# Mutations in a nanobody designed against a Wohlfahrtiimonas tail fiber assembly protein

The site on this Wohlfahrtiimonas tail fiber assembly protein posed a problem of mixed chemistry. Its strands, helices and loops placed nonpolar side chains among histidines, charged residues and polar backbone, so a binder had to bury oily surface while compensating any polar group it cut off from water. The binder was a nanobody (VHH) of 117 residues.

Target sequence: MKTKHFKDKNNNLFGIIIHKENAETWESEIQEDWTEITIEEARDIANPPLTQEELDAQKEAENQAFLASETRRTNDAITVLDDAIEFELATNEEMVQHKELRKYRLMLSRVPNQETWLLNPVWPICPEFFKPKE

Starting nanobody sequence: QVQLVESGGGLVQAGDSLRLSCAASGRNGRFSFMGWFRQAPGKERERVASINLFNGSADYADSVKGRFTISRDNAKRTLYLQMNTLKPEDTAVYYCAALWDEDDAYWGQGTQVTVSS

Predicted complex (target, then binder):
Amino acid sequence: MKTKHFKDKNNNLFGIIIHKENAETWESEIQEDWTEITIEEARDIANPPLTQEELDAQKEAENQAFLASETRRTNDAITVLDDAIEFELATNEEMVQHKELRKYRLMLSRVPNQETWLLNPVWPICPEFFKPKE
Amino acid sequence: QVQLVESGGGLVQAGDSLRLSCAASGRNGRFSFMGWFRQAPGKERERVASINLFNGSADYADSVKGRFTISRDNAKRTLYLQMNTLKPEDTAVYYCAALWDEDDAYWGQGTQVTVSS
């Protein structure tokens, strides 16, 4: 099965499927004002590139998702360390990490207050021990 | 990416009717065509019915013309195939597709239709 794509002078799109039943007749479906175009050109007309507004919206959504995810990850880690401290099981290293994570959490909570939020936030530096592997 | 999920297949007797559905989900651009294809054991996959997404026109294989009707509901993003007067020869796995060309298509997983005599 094969397809052909066309446009008219107004950039309206048209297509024809070529199959066994129309193999000898499909060309009669072509209208006089149609120009044959490639699949790539047809896709570009049908799915124009994202506008700057759409690109900005995508970036804003990504920033919101990152803030939510990073805040949750940080809260979960602090909760475990809270338990370790409460039951007097925390090591000296864990005490330092706990303080660093609480500072990180505070700075994350202030990101939405930046003038550049939502599109261009400045992220706090993630503590080295807390950076995701890979 | 678009996902296509077929439903409505089953085992029926000759002369019965079935309606297949194909739900589209996910983000996607426009396509030039959507359609139903089928593959019987030992046969090549064949076009059953297609709809031109630019003008809404439907096209049918000769073997199903007059018995099958393709339609779509744009609000629900769903393609339908109404299959009437089913024959044992209609037994196949039916696939939904959204495509620009045969080599540039998204396919569903397929739904089995079995027509006993």

All structures and all gains or losses in binding were computed, and none was checked by experiment. Residues were numbered sequentially along each chain, not by an antibody scheme. Each mutant was made from the best design so far, called the reference, and compared with it.

1. The nanobody mutation p.Glu102Gly, in CDR3, was predicted to weaken binding. Neither the starting design nor the mutant could be placed reliably on the target, so no contact explained the difference. The starting design remained the reference.

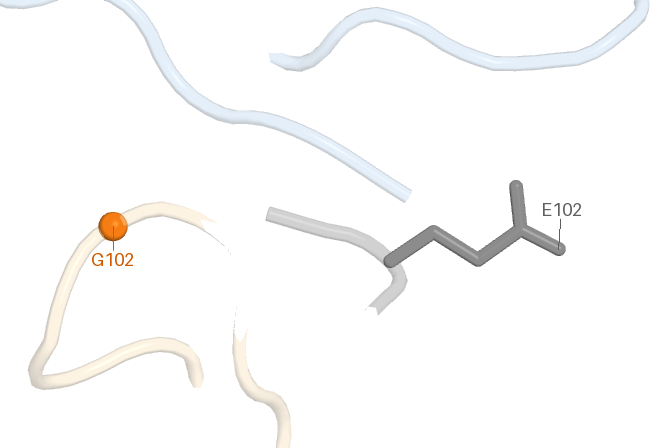
Close-up of p.Glu102Gly with the old binder laid onto the new pose; old side chains are gray, new ones orange and target residues blue, though none is near enough to be drawn here. Throughout, dashed lines are the polar contacts of just the one model drawn; only those that persist from model to model count as bonds in the text.

2. With p.Asn52Phe in CDR2, the nanobody was predicted to bind far better. It now adopted a defined pose, with Phe52 lying against target strand residues Leu13, Phe14 and Gly15. Glycine leaves the face of a strand open, which probably suited a flat, nonpolar ring better than a small amide. This mutant became the reference.

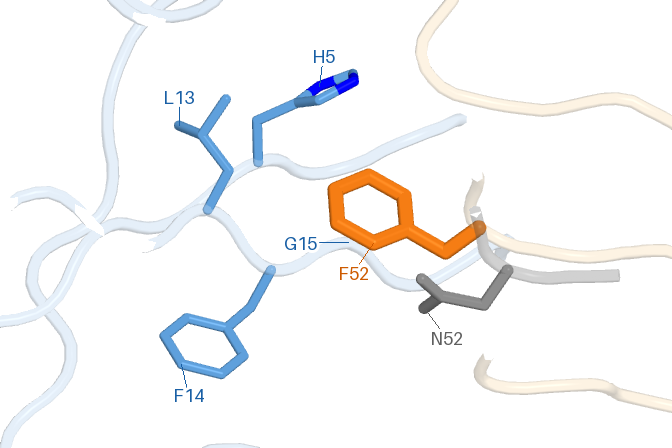
The p.Asn52Phe site with target His5, Leu13, Phe14 and Gly15.

3. The CDR2 mutant p.Asn55Arg scored far below the reference. Asn55 had only grazed target Leu13 and Phe14, yet with arginine the complex had no dependable arrangement. A long, charged side chain may have been hard to accommodate beside these nonpolar residues.

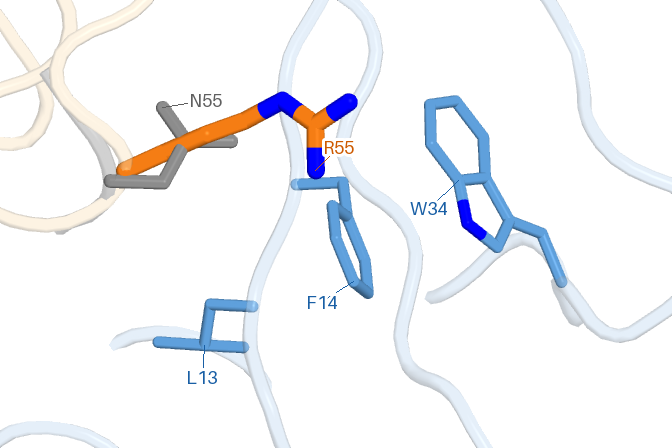
The p.Asn55Arg mutant laid onto the reference pose, with target Leu13, Phe14 and Trp34.

4. In CDR3, p.Leu99Phe was predicted to strengthen binding. Leucine had scarcely reached target Met1 and Thr3, whereas phenylalanine packed against both and against Ile17. Target Met1 also gained a backbone-to-backbone hydrogen bond with nanobody Glu102 and a contact with framework Trp107. The larger ring plausibly filled a gap and helped seat the target's N-terminus. The mutation was carried forward alongside Phe52.

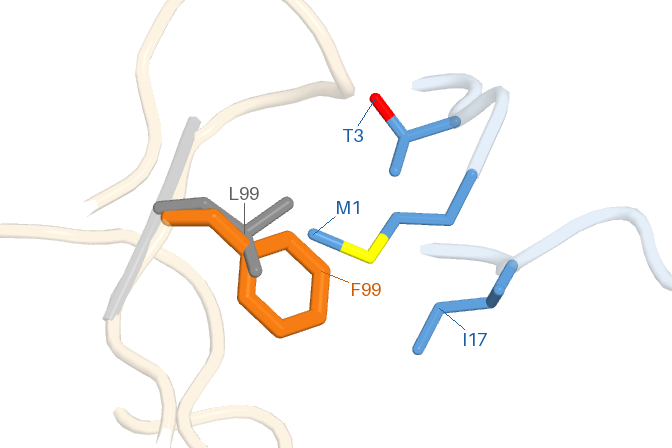
The p.Leu99Phe site with target Met1, Thr3 and Ile17.

5. The CDR1 mutation p.Arg30Thr was predicted to be harmless, scoring about level with the reference. Glancing contacts with target Ala46 and Asn47 gave way to an equally faint one with Arg43, suggesting a peripheral position. The mutation was not retained.

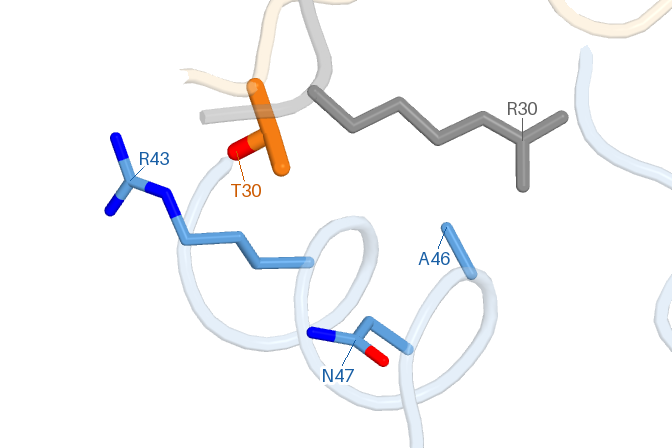
The p.Arg30Thr site with target Arg43, Ala46 and Asn47.

6. The p.Asn55Tyr mutant was predicted to bind far worse. In place of the light contact between Asn55 and target Leu13 and Phe14, there was no trustworthy pose at all. Since neutral tyrosine fared like arginine, bulk or the loss of a loop shape favored by asparagine seemed a likelier cause than charge.

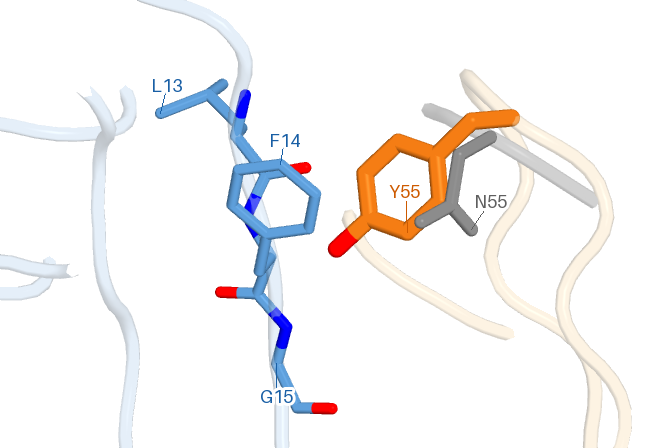
The p.Asn55Tyr mutant laid onto the reference pose, with target Leu13, Phe14 and Gly15.

7. Adding a hydroxyl through p.Phe52Tyr was predicted to be harmful. The ring still covered target Leu13, Phe14 and Gly15, and the residue gained a hydrogen bond to the Phe14 backbone. However, nanobody Ser32 lost its hydrogen bond to target His5. The new bond apparently did not repay that loss and the cost of burying a polar group.

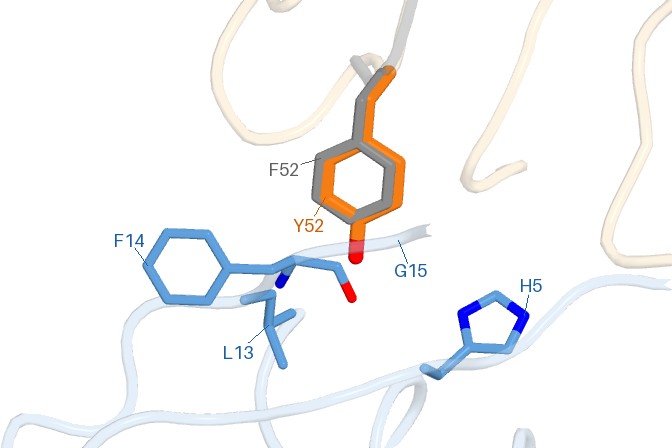
The p.Phe52Tyr site with target His5, Leu13, Phe14 and Gly15.

8. The CDR2 mutant p.Phe54Glu scored below the reference. Phe54 had spanned target Leu13 on a strand and Ala46 on a helix, but glutamate reached only Leu13. New contacts elsewhere, from nanobody Arg30, Trp100 and Asp101 to target Asn47, Ala46 and Thr3 respectively, did not compensate. A carboxylate was probably a poor match for this nonpolar patch.

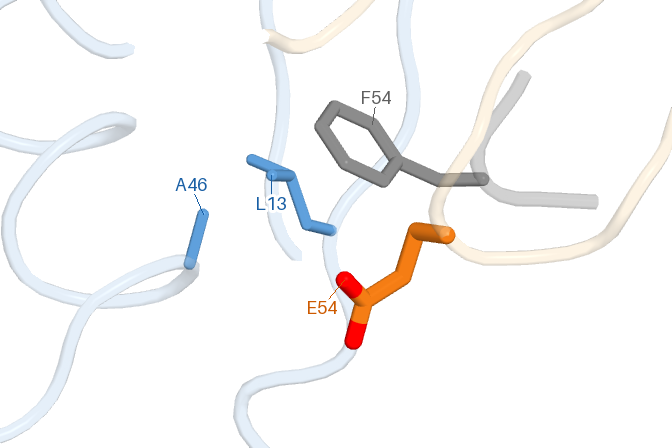
The p.Phe54Glu site with target Leu13 and Ala46.

9. The mutation p.Asp59Leu, in CDR2, was predicted to weaken binding greatly. Aspartate had formed a hydrogen bond with target His19, while leucine merely rested against it. The histidine appeared to need a polar partner, which a hydrocarbon of similar shape could not supply.

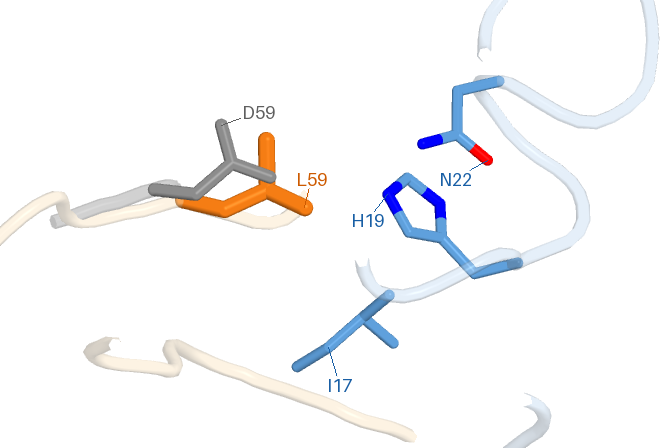
The p.Asp59Leu site with target Ile17, His19 and Asn22.

10. At the same position, p.Asp59Tyr scored far below the reference. Tyrosine gave up the bond to target His19 and only brushed Gly15. Target Glu21 also lost its salt bridge with framework Arg47 and its packing with framework Asp62, although nanobody Ser32 gained packing against target His5. Both replacements thus pointed to the value of a short hydrogen-bond acceptor at position 59.

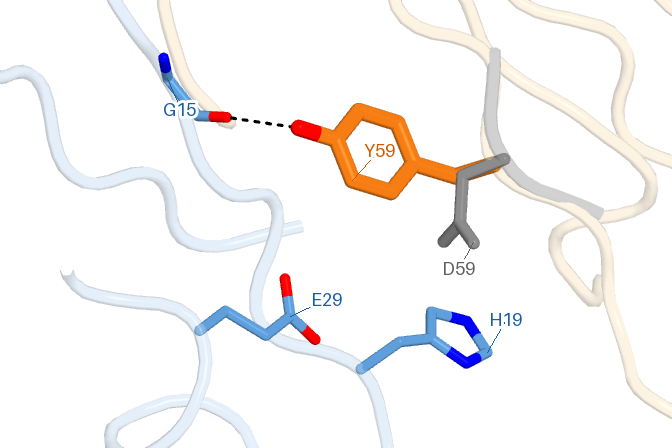
The p.Asp59Tyr site with target Gly15, His19 and Glu29.

11. With p.Phe52Met, the nanobody was predicted to bind worse. Methionine kept the contacts with target Phe14 and Gly15 but not Leu13, and target Thr3 packed against nanobody Asp101 instead of Phe99. A flexible nonpolar chain seemed to cover the strand less completely than a ring.

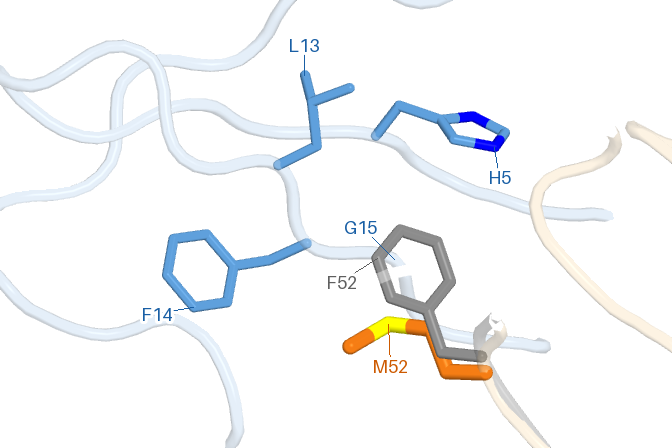
The p.Phe52Met site with target His5, Leu13, Phe14 and Gly15.

12. The mutation p.Phe52Arg was predicted to be very harmful. Whereas phenylalanine had sat on target Leu13, Phe14 and Gly15, the mutant's placement became uncertain. The cost of burying a charge on that surface was a likely reason.

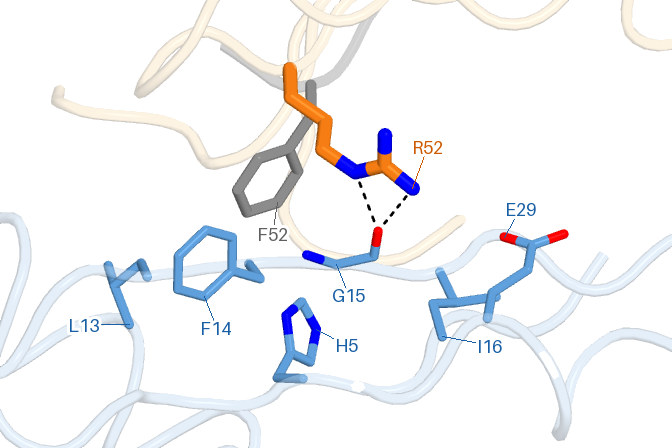
The p.Phe52Arg site with target His5, Leu13, Phe14, Gly15, Ile16 and Glu29.

13. Weaker binding was predicted for p.Ala105Pro in CDR3. Alanine had made only marginal contact with target Met1, and proline made no lasting contact. Nearby, nanobody Glu102 lost its backbone bond to Met1, Trp107 lost its packing on Met1, and Asp104 lost its salt bridge with target Arg43. Proline restricts the backbone and may have reshaped the loop that held these residues in place.

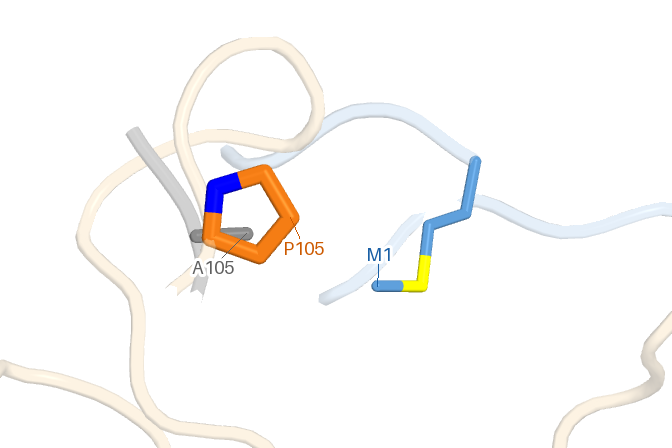
The p.Ala105Pro site with target Met1.

14. The CDR1 mutant p.Ser32Arg was predicted to bind much worse. Serine had formed a hydrogen bond with target His5, and with arginine no convincing pose emerged. The space beside that histidine was probably too tight for so long a side chain.

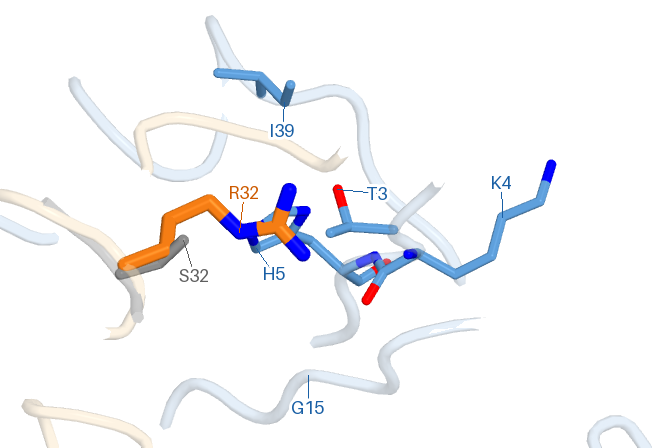
The p.Ser32Arg mutant laid onto the reference pose, with target Thr3, Lys4, His5, Gly15 and Ile39.

15. The reversion p.Phe52Asn scored far below the reference. A hydrogen bond to the backbone of target Gly15 replaced the ring's packing along the strand. Nanobody Phe54 lost target Ala46, Phe99 lost Thr3, and Glu102 lost its backbone bond to Met1. Gains by nanobody Arg30 on target Ala46 and Asn47, and by Phe54 on target Phe14, did not make up the difference. The ring at position 52 therefore appeared important even with Phe99 present.

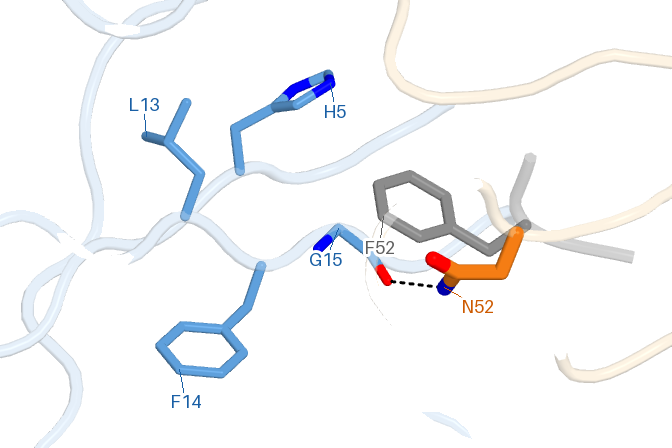
The p.Phe52Asn site with target His5, Leu13, Phe14 and Gly15.

16. The mutation p.Glu102Thr left predicted binding essentially unchanged. Like glutamate, threonine packed against target Met1 and formed a hydrogen bond with its backbone. Met1 gained contact with nanobody Arg47 but lost Phe99 and Trp107, and the salt bridge from nanobody Asp104 to target Arg43 disappeared. These contacts seemed exchangeable while a bond to the Met1 backbone persisted. The reference was kept.

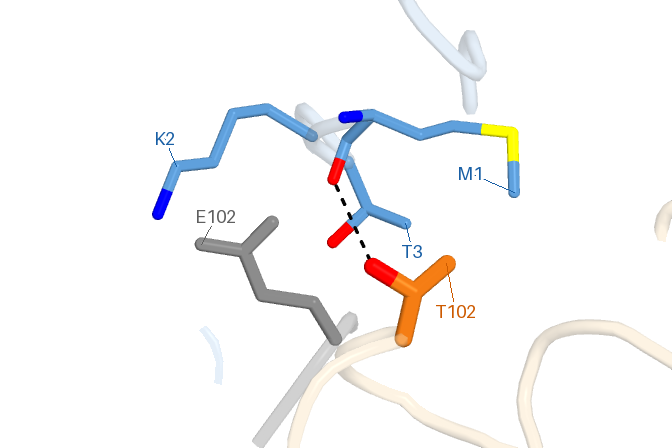
The p.Glu102Thr site with target Met1, Lys2 and Thr3.

17. In CDR1, p.Phe33His was predicted to weaken binding sharply. Phe33 had contacted target Thr3, Gly15, Ile16 and Ile17, of which histidine retained only Ile17. Added packing between nanobody Ser32 and target His5 did not offset this. The smaller, more polar ring presumably could not cover the same stretch of strand surface.

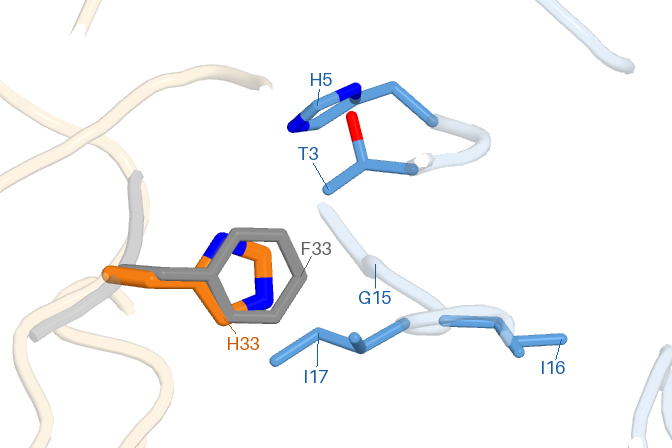
The p.Phe33His site with target Thr3, His5, Gly15, Ile16 and Ile17.

The best design overall was p.Asn52Phe/p.Leu99Phe. It was predicted to bind far better than the starting nanobody, and its interface was modelled with confidence.

Final nanobody sequence: QVQLVESGGGLVQAGDSLRLSCAASGRNGRFSFMGWFRQAPGKERERVASIFLFNGSADYADSVKGRFTISRDNAKRTLYLQMNTLKPEDTAVYYCAAFWDEDDAYWGQGTQVTVSS

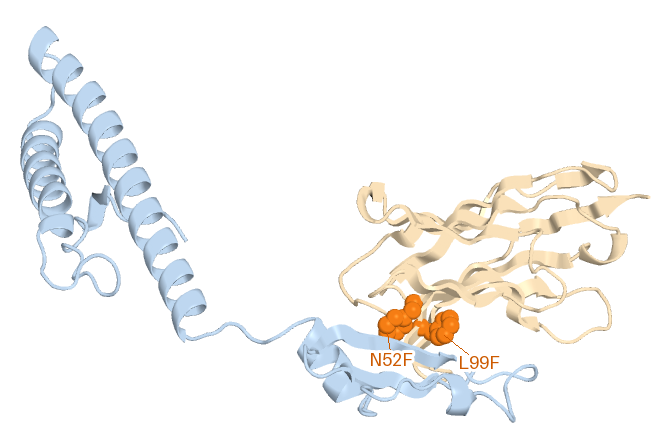
The whole final complex, with the target pale blue, the nanobody pale orange and the side chains that differ from the start as orange spheres.

The predictions favored a binder that laid nonpolar aromatic rings across the target's strands: Phe52 over target Leu13 to Gly15, Phe33 over Thr3 and Gly15 to Ile17, Phe99 against Met1, Thr3 and Ile17, and Phe54 between Leu13 and Ala46. At position 52, tyrosine and methionine fell short of phenylalanine, and asparagine and arginine fell far short. Nanobody Trp100 extended the modelled interface to target His5, Ile39, Ala42 and Arg43, although no mutant tested it.

Around these rings, the predictions favored short polar partners for the target's histidines, namely Ser32 for His5 and Asp59 for His19, with framework Arg47 paired to target Glu21. Nanobody positions 30 and 102 tolerated threonine. The predictions argued against bulky replacements at positions 32 and 55, loss of the hydrogen bond at 59, proline at 105, and charged or more polar substitutes for the rings at 33, 52 and 54.